Engineer: How does a small helical binder hold a surface where greasy side chains sit among acidic loops? It has to cover the former without stranding the charges away from water. That is the problem on this asialoglycoprotein receptor 1-like protein from Branchiostoma.

Target sequence: KTFMQAAATCLSVGGGTLAMPRDANINTFLFSILKAVDRYKNYWFGLHDLVDEGKWEWVDGTDLGTGYSAWREGQPDQWGDQDCAMYRDDRWVDGACHWKHPFICQVIP

Starting binder, an 83-residue minibinder: SRAEVYRLLDELQREINRIPDPDLRQIVQNARDDLERAFDRGLADGEDPAAVSARIAGLLRERIALSRMFIAGEKKGLKFHNN

Structure prediction before any mutation:
Amino acid sequence: KTFMQAAATCLSVGGGTLAMPRDANINTFLFSILKAVDRYKNYWFGLHDLVDEGKWEWVDGTDLGTGYSAWREGQPDQWGDQDCAMYRDDRWVDGACHWKHPFICQVIP
Amino acid sequence: SRAEVYRLLDELQREINRIPDPDLRQIVQNARDDLERAFDRGLADGEDPAAVSARIAGLLRERIALSRMFIAGEKKGLKFHNN
């Protein structure tokens, strides 16, 4: 699914969102799940700069800020309107939001 | 507060109305209506009004942000139906 389709899918199933790995512990936990599913795929998660180019924010509207991030070295490179974030291994890369990738939802408890 | 919940419901409805794709609009509309029902049910079941209001308001703010992301994406030419 594309990024927008993935976000909408999470919302329609239990009122969830794309996962938001806000710290290293959560990021490592999510990667352990992705690795068990298919470690050779890239996965959408809930980080984007669609609203304001260059300003990354989580899908819940909070800014990424200067805190925790797991960007791969040299990322985000923002080449050609790559406004959506995805996992590549245990790190983050930016990608074109229209690409189709698997994704992780988090559900409200 | 209850007033904040109703304000956020109205704000979310305004954002929903700005989503160009009708199928995506309906998905967010369903989520808004579910939150309104959950709010009404929480109060009817006797839950602490302050706690219910805070929980629902938080979820409404998330849905507003998501709606703005969808609107921004469609303005950039991203299509919900990618055939």

Analyst: Every structure and binding outcome here is a computational prediction, with nothing measured. The starting binder lays helix 3 and the following loop across a target helix bearing M4, A8 and L11, and over loops bearing L50 and D60.

Engineer: Take the binder edits A65R, L66V and A72M, all in helix 3. A65 rests on target D60, L66 on L11, and A72 on L50 and V51. Does this variant reduce predicted affinity?

Analyst: Yes, predicted affinity falls sharply, and no reliable pose emerges. Enlarging both alanines may crowd the target, while valine shortens the reach toward L11, but the effects can't be separated.

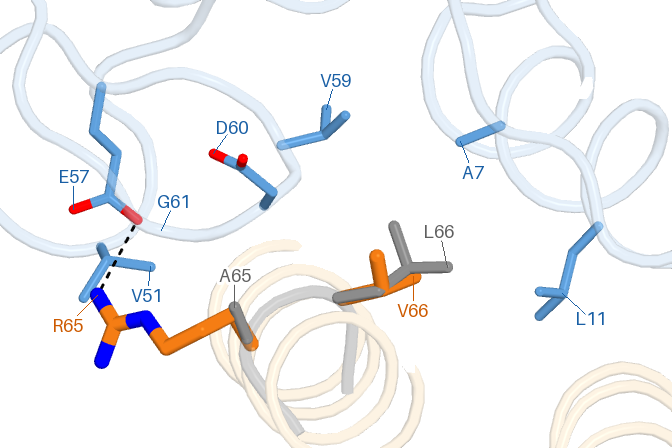
A65R and L66V near target L11, V59 and D60, with old side chains gray, new ones orange and target residues blue. Each close-up shows one of several predicted models, with close polar atoms joined by dashes; a bond that most other predictions lack is treated as absent in the text.

Engineer: L59 lies against target I108, and K76 touches L50 while forming salt bridges with E53 and D83. Would L59F with K76Y be expected to raise or lower binding?

Analyst: The prediction is that they lower it greatly. The placement becomes uncertain. Tyrosine cannot replace lysine's charge beside those acids, though the bulkier F59 may contribute.

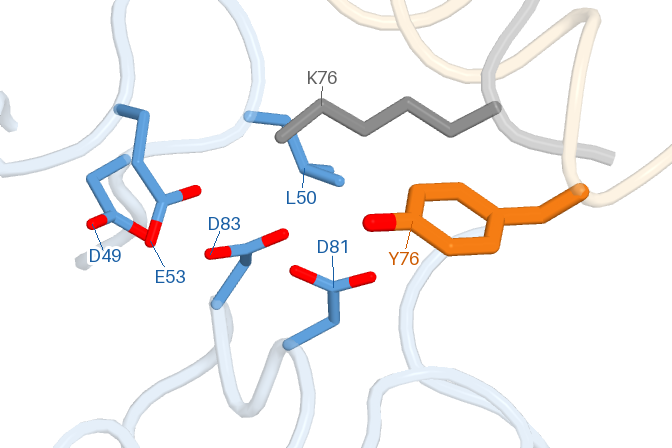
K76Y, overlaid on the earlier pose, near target L50, E53 and D83.

Engineer: E62 presses against target D60, acid beside acid. Does E62Q weaken the modelled interaction?

Analyst: No, the modelled interaction is essentially unaffected. Q62 keeps D60 and reaches I108, but removing the like charge apparently gains little alone. The starting binder remains the working design.

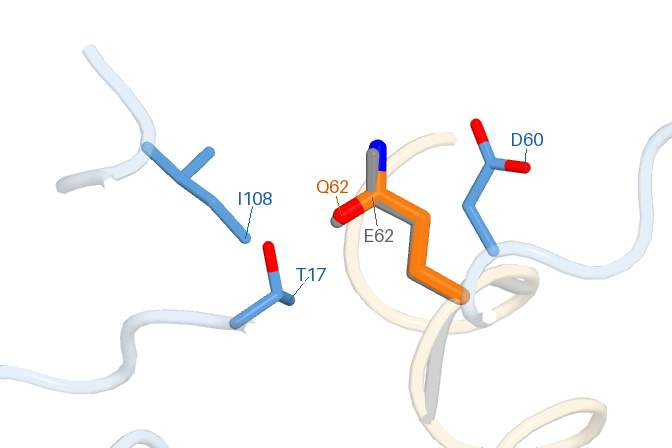
E62Q beside target T17, D60 and I108.

Engineer: Next are R63Y, A72R and E74D. R63 touches target L11 and hydrogen-bonds to the G15 backbone, A72 meets L50 and V51, and E74 grazes M4. Does computed affinity drop?

Analyst: Yes, predicted affinity decreases. Y63 preserves arginine's contacts and D74 still grazes M4, but R72 keeps only V51. Losing L50 is a plausible cause, though not an isolated one.

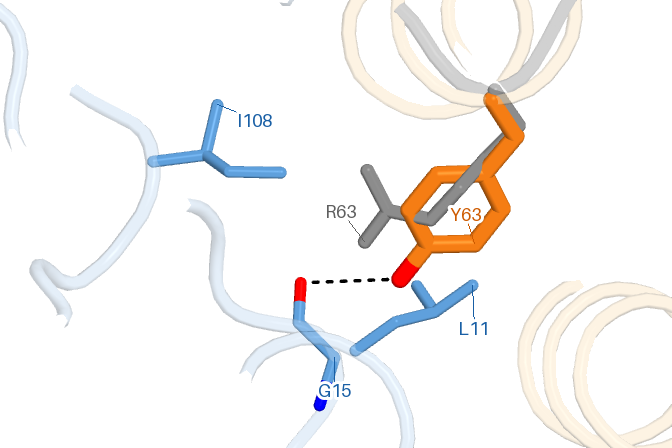
R63Y near target L11, G15 and I108.

Engineer: V28 in helix 2 brushes target L11, G73 brushes M4 and L50, and K79 has no stable partner. Which way would V28A, G73A and K79H be expected to move binding?

Analyst: Downward, most likely, with no dependable pose. Such marginal contacts don't explain the loss.

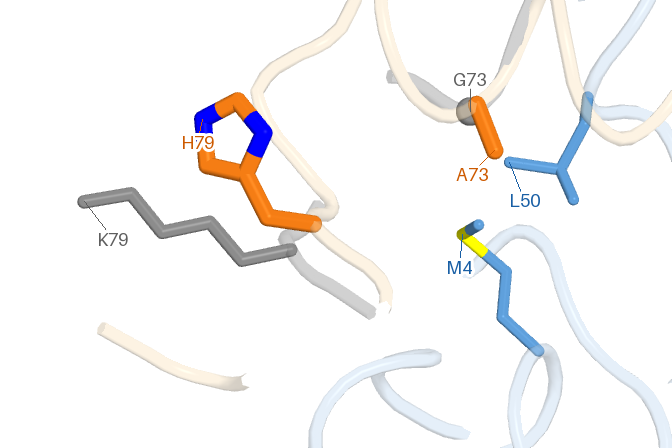
G73A and K79H, with target M4 and L50.

Engineer: Consider V28I, R63L and A65G. V28 skims target L11, R63 engages L11 and the G15 backbone, and A65 sits on D60. Is the modelled interaction weaker?

Analyst: Yes, far weaker in the prediction, which settles on no trustworthy pose. Leucine's side chain cannot hydrogen-bond, and glycine may loosen helix 3; either could matter.

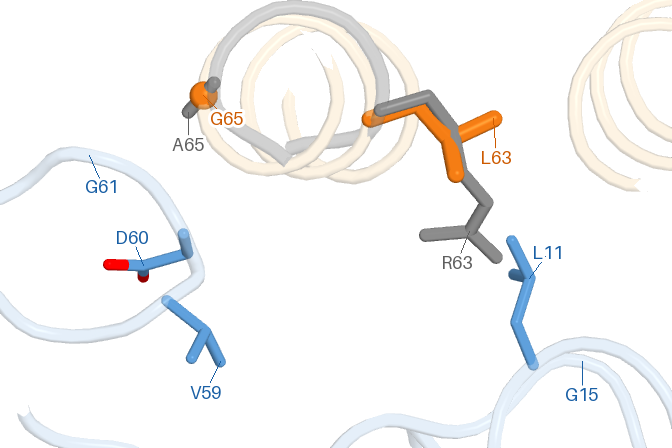
A65G and R63L near target L11, G15 and D60.

Engineer: Now E62Q, at the acid facing target D60, comes with P20A in a loop and G42A in helix 2, where neither residue holds a target contact. Does that reduce computed affinity?

Analyst: No, predicted affinity increases, and all three edits enter the working design. Q62 touches D60 and I108, while the alanines touch nothing consistently. Since E62Q alone is neutral, the alanines probably contribute, perhaps through the binder's fold: alanine suits a helix better than glycine does.

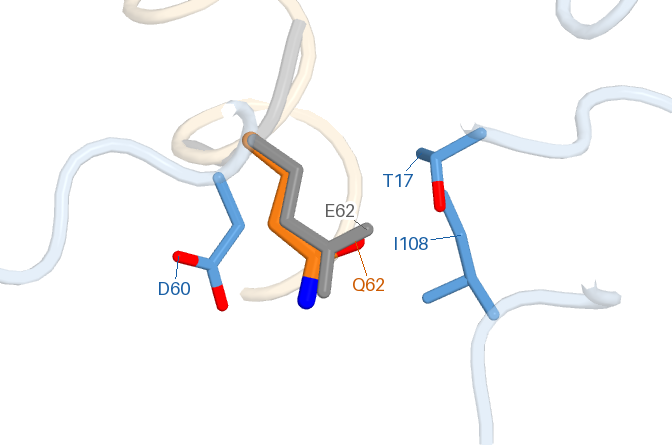
E62Q with target T17, D60 and I108.

Engineer: A65 meets target D60, and R68 grazes V51. F80, in the tail loop, covers M4, Q5 and A8, its backbone hydrogen-bonding to Q5. Would A65Y, R68S and F80L be predicted to raise or lower binding?

Analyst: Lower it, most likely. Y65 hydrogen-bonds to H48 and E57 and lies along V59 to G61, while S68 still grazes V51. But L80 keeps only Q5, and binder M69 and A72 leave L50. The new polar bonds apparently can't repay the lost nonpolar packing.

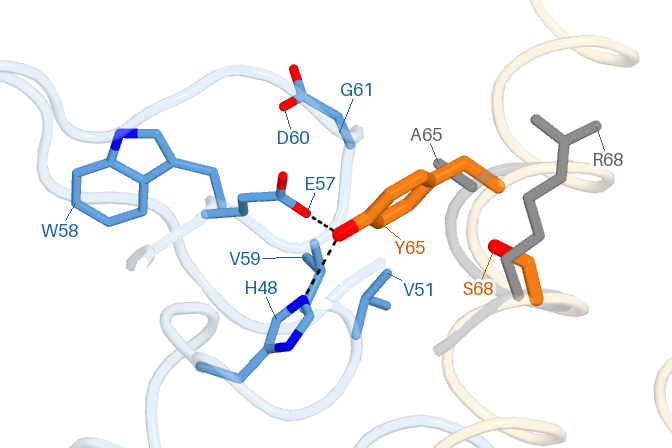
A65Y and R68S near target H48, V51, E57 and D60.

Engineer: F70 covers target M4, A7 and A8. Is F70S expected to weaken the interaction?

Analyst: Yes, the modelled interaction weakens. Serine scarcely reaches M4, and binder L78 loses it, although M69 picks up M4 and V59. The target's small alanines probably leave room that takes a large side chain to fill.

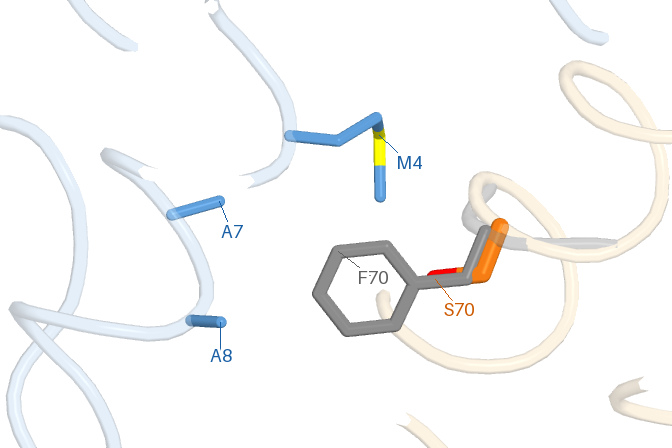
F70S against target M4, A7 and A8.

Engineer: L24 in helix 2 only skims target M4 and A8. Does L24I reduce computed affinity?

Analyst: Yes, predicted affinity drops steeply. I24 skims just A8, and binder I27 gains S12, but M69 and L78 lose L50, and L78 loses M4 too. Branching nearer the backbone may disturb how the binder's helices fit together, shifting the binding face.

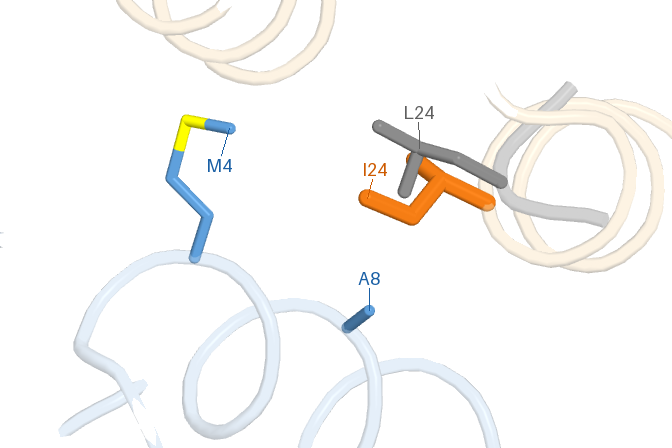
L24I near target M4 and A8.

Engineer: G73 lightly contacts target M4 and L50, while L78 packs against M4, L50 and C97. What is expected of G73S with L78M?

Analyst: Stronger binding is predicted, and both join the working design. S73 now rests on M4, while M78 keeps L50 and C97. Serine may fill a small gap as flexible methionine adapts alongside, but neither earns the credit alone.

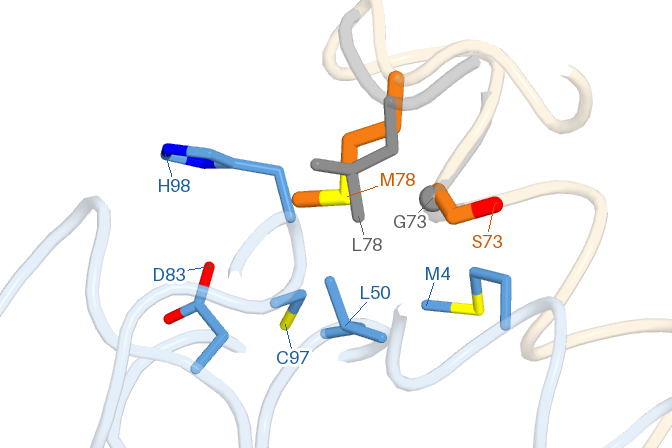
L78M and G73S among target M4, L50 and C97.

Engineer: L66 lies on target L11, L59 now just brushes I108 and P109, and R68 brushes V51. Do L59A, L66P and R68H weaken the modelled interaction?

Analyst: Yes, severely in the prediction, leaving no credible pose. Proline is my main suspect, since mid-helix it breaks backbone hydrogen bonding, here in the principal binding helix.

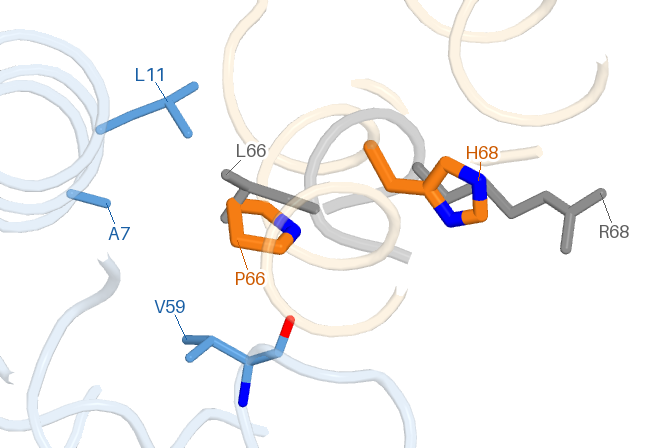
L66P and R68H near target A7, L11 and V59.

Engineer: F80 spans target M4, Q5 and A8, with its backbone bond to Q5. Is F80K expected to reduce affinity?

Analyst: Yes, predicted affinity falls a long way. K80 trades those contacts for a salt bridge with target D81. Binder M78 loses L50 and C97, though M69 gains M4 and S73 gains L50. The ring seems to hold the tail in place.

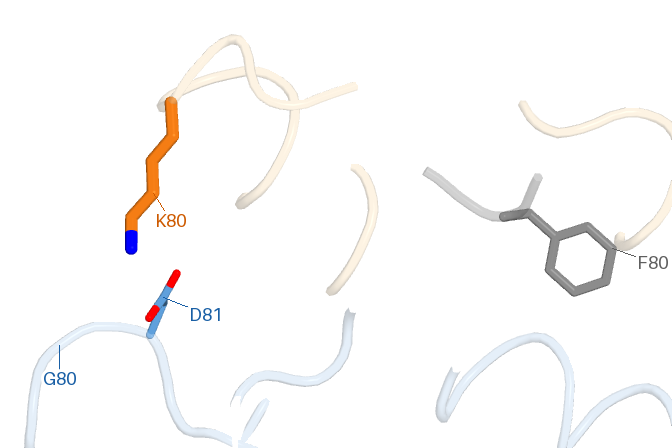
F80K near target G80 and D81, with the old binder overlaid on the new pose.

Engineer: M69 nestles against target F3, H48 and L50, and M78 against L50 and C97. Would M69R with M78R be expected to raise or lower binding?

Analyst: They are predicted to lower it heavily, and no convincing pose remains. Both put charge on a largely nonpolar patch, where shedding water is probably costly.

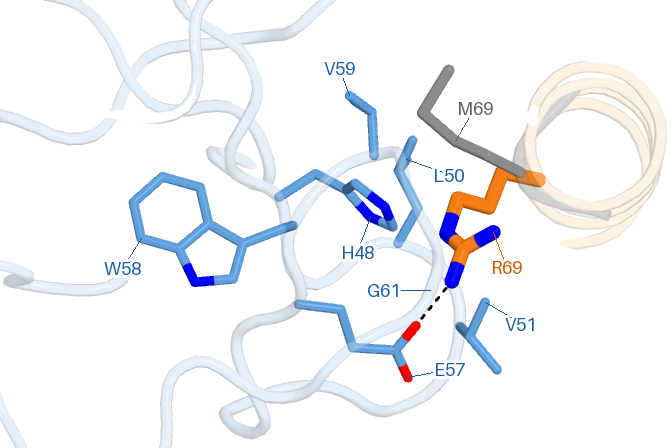
M69R near target H48, L50 and V59.

Engineer: Q62 and A65 both touch target D60, and F80 covers M4, Q5 and A8. Do Q62L, A65G and F80L weaken the predicted interaction?

Analyst: Yes, the modelled interaction is much weaker. L62 reaches T17, D60 and I108, and binder L66 gains a backbone bond to V59 as helix 2's contacts shift. Yet G65 hardly meets the target, and L80 retains only Q5. Reduced coverage at those positions may outweigh the gains.

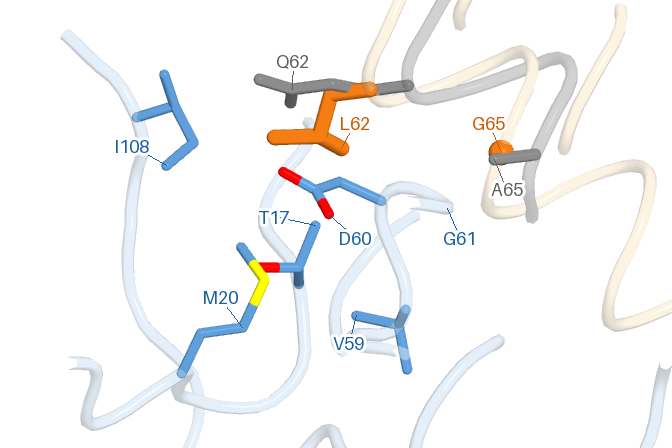
Q62L and A65G near target T17, D60 and I108.

Engineer: And F80Q alone, replacing that ring on target M4, Q5 and A8 with a neutral amide? Does computed affinity decrease?

Analyst: Yes, substantially in the prediction. Q80 finds no lasting contact, and the binder rearranges as it does with lysine, M78 leaving L50 and C97. That points to the missing ring, more than lysine's charge, as the shared cause.

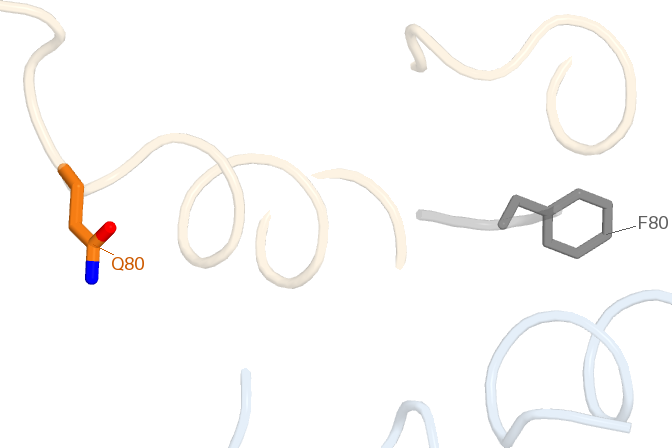
F80Q, with the old binder overlaid on the new pose and no target residue close enough to draw.

Engineer: Y6 in helix 1 makes no persistent target contact. Would Y6P be predicted to raise or lower binding?

Analyst: Raise it, most likely, so the working design takes it. P6 makes no steady contact either, and proline usually strains helices, so the interface offers no explanation.

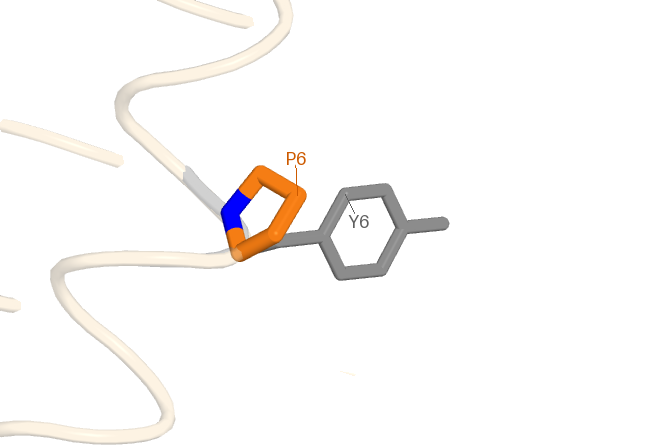
Y6P, with no target residue near enough to show.

Engineer: M69 contacts target F3, H48 and L50, and A72 contacts L50 and V51. Do M69R and A72S weaken the modelled interaction?

Analyst: Yes, drastically in the prediction, with no secure pose. Both M69R variants fare this way, suggesting that arginine fits poorly there, though each has a companion edit.

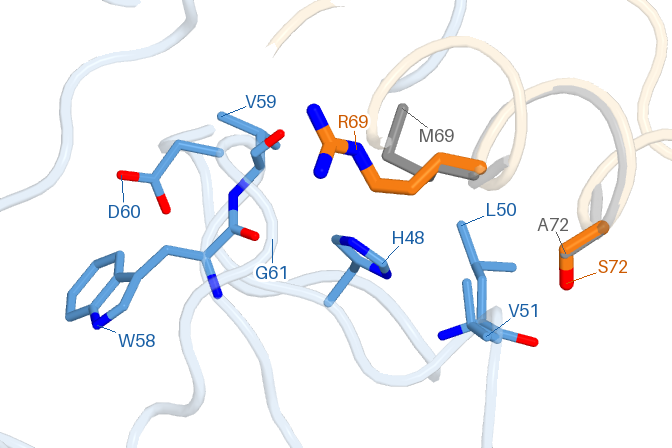
M69R and A72S, overlaid on the earlier pose, near target H48, L50 and V51.

Engineer: Which design comes out best overall?

Analyst: The one carrying Y6P, P20A, G42A, E62Q, G73S and L78M. It is predicted to bind far better than the start, with a confidently modelled interface.

Final sequence: SRAEVPRLLDELQREINRIADPDLRQIVQNARDDLERAFDRALADGEDPAAVSARIAGLLRQRIALSRMFIASEKKGMKFHNN

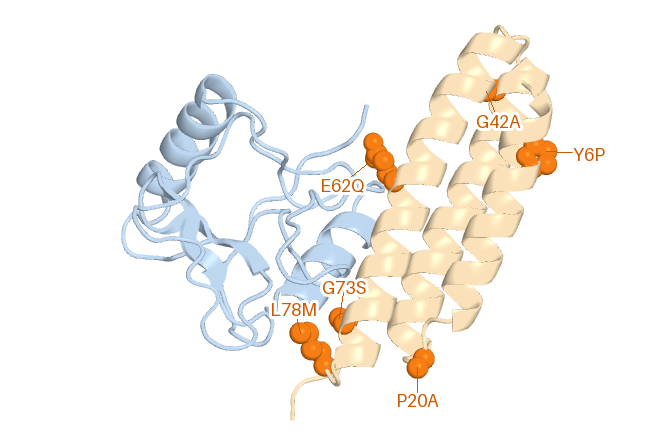
The whole final complex, with the target pale blue, the binder pale orange and side chains that differ from the start as orange spheres.

Engineer: So what does this target want from a binder?

Analyst: The predictions favor nonpolar coverage of the target's first helix and its L50 patch. The clearest evidence is for binder F70 and F80, whose rings cover M4 and A8, and for L24, where even isoleucine is costly.

Combined edits give less certain support to L66 on target L11, M69 and M78 around L50, and small residues at 65, 72 and 73, with serine at 73. At the edges, the favored design has K76 paired with target D83, R63 bonded to the G15 backbone, and Q62 beside D60.

The predictions argue against polar replacements for the rings, arginine on the L50 patch, proline or added glycine in the middle of helix 3, and new polar contacts bought at the expense of nonpolar packing.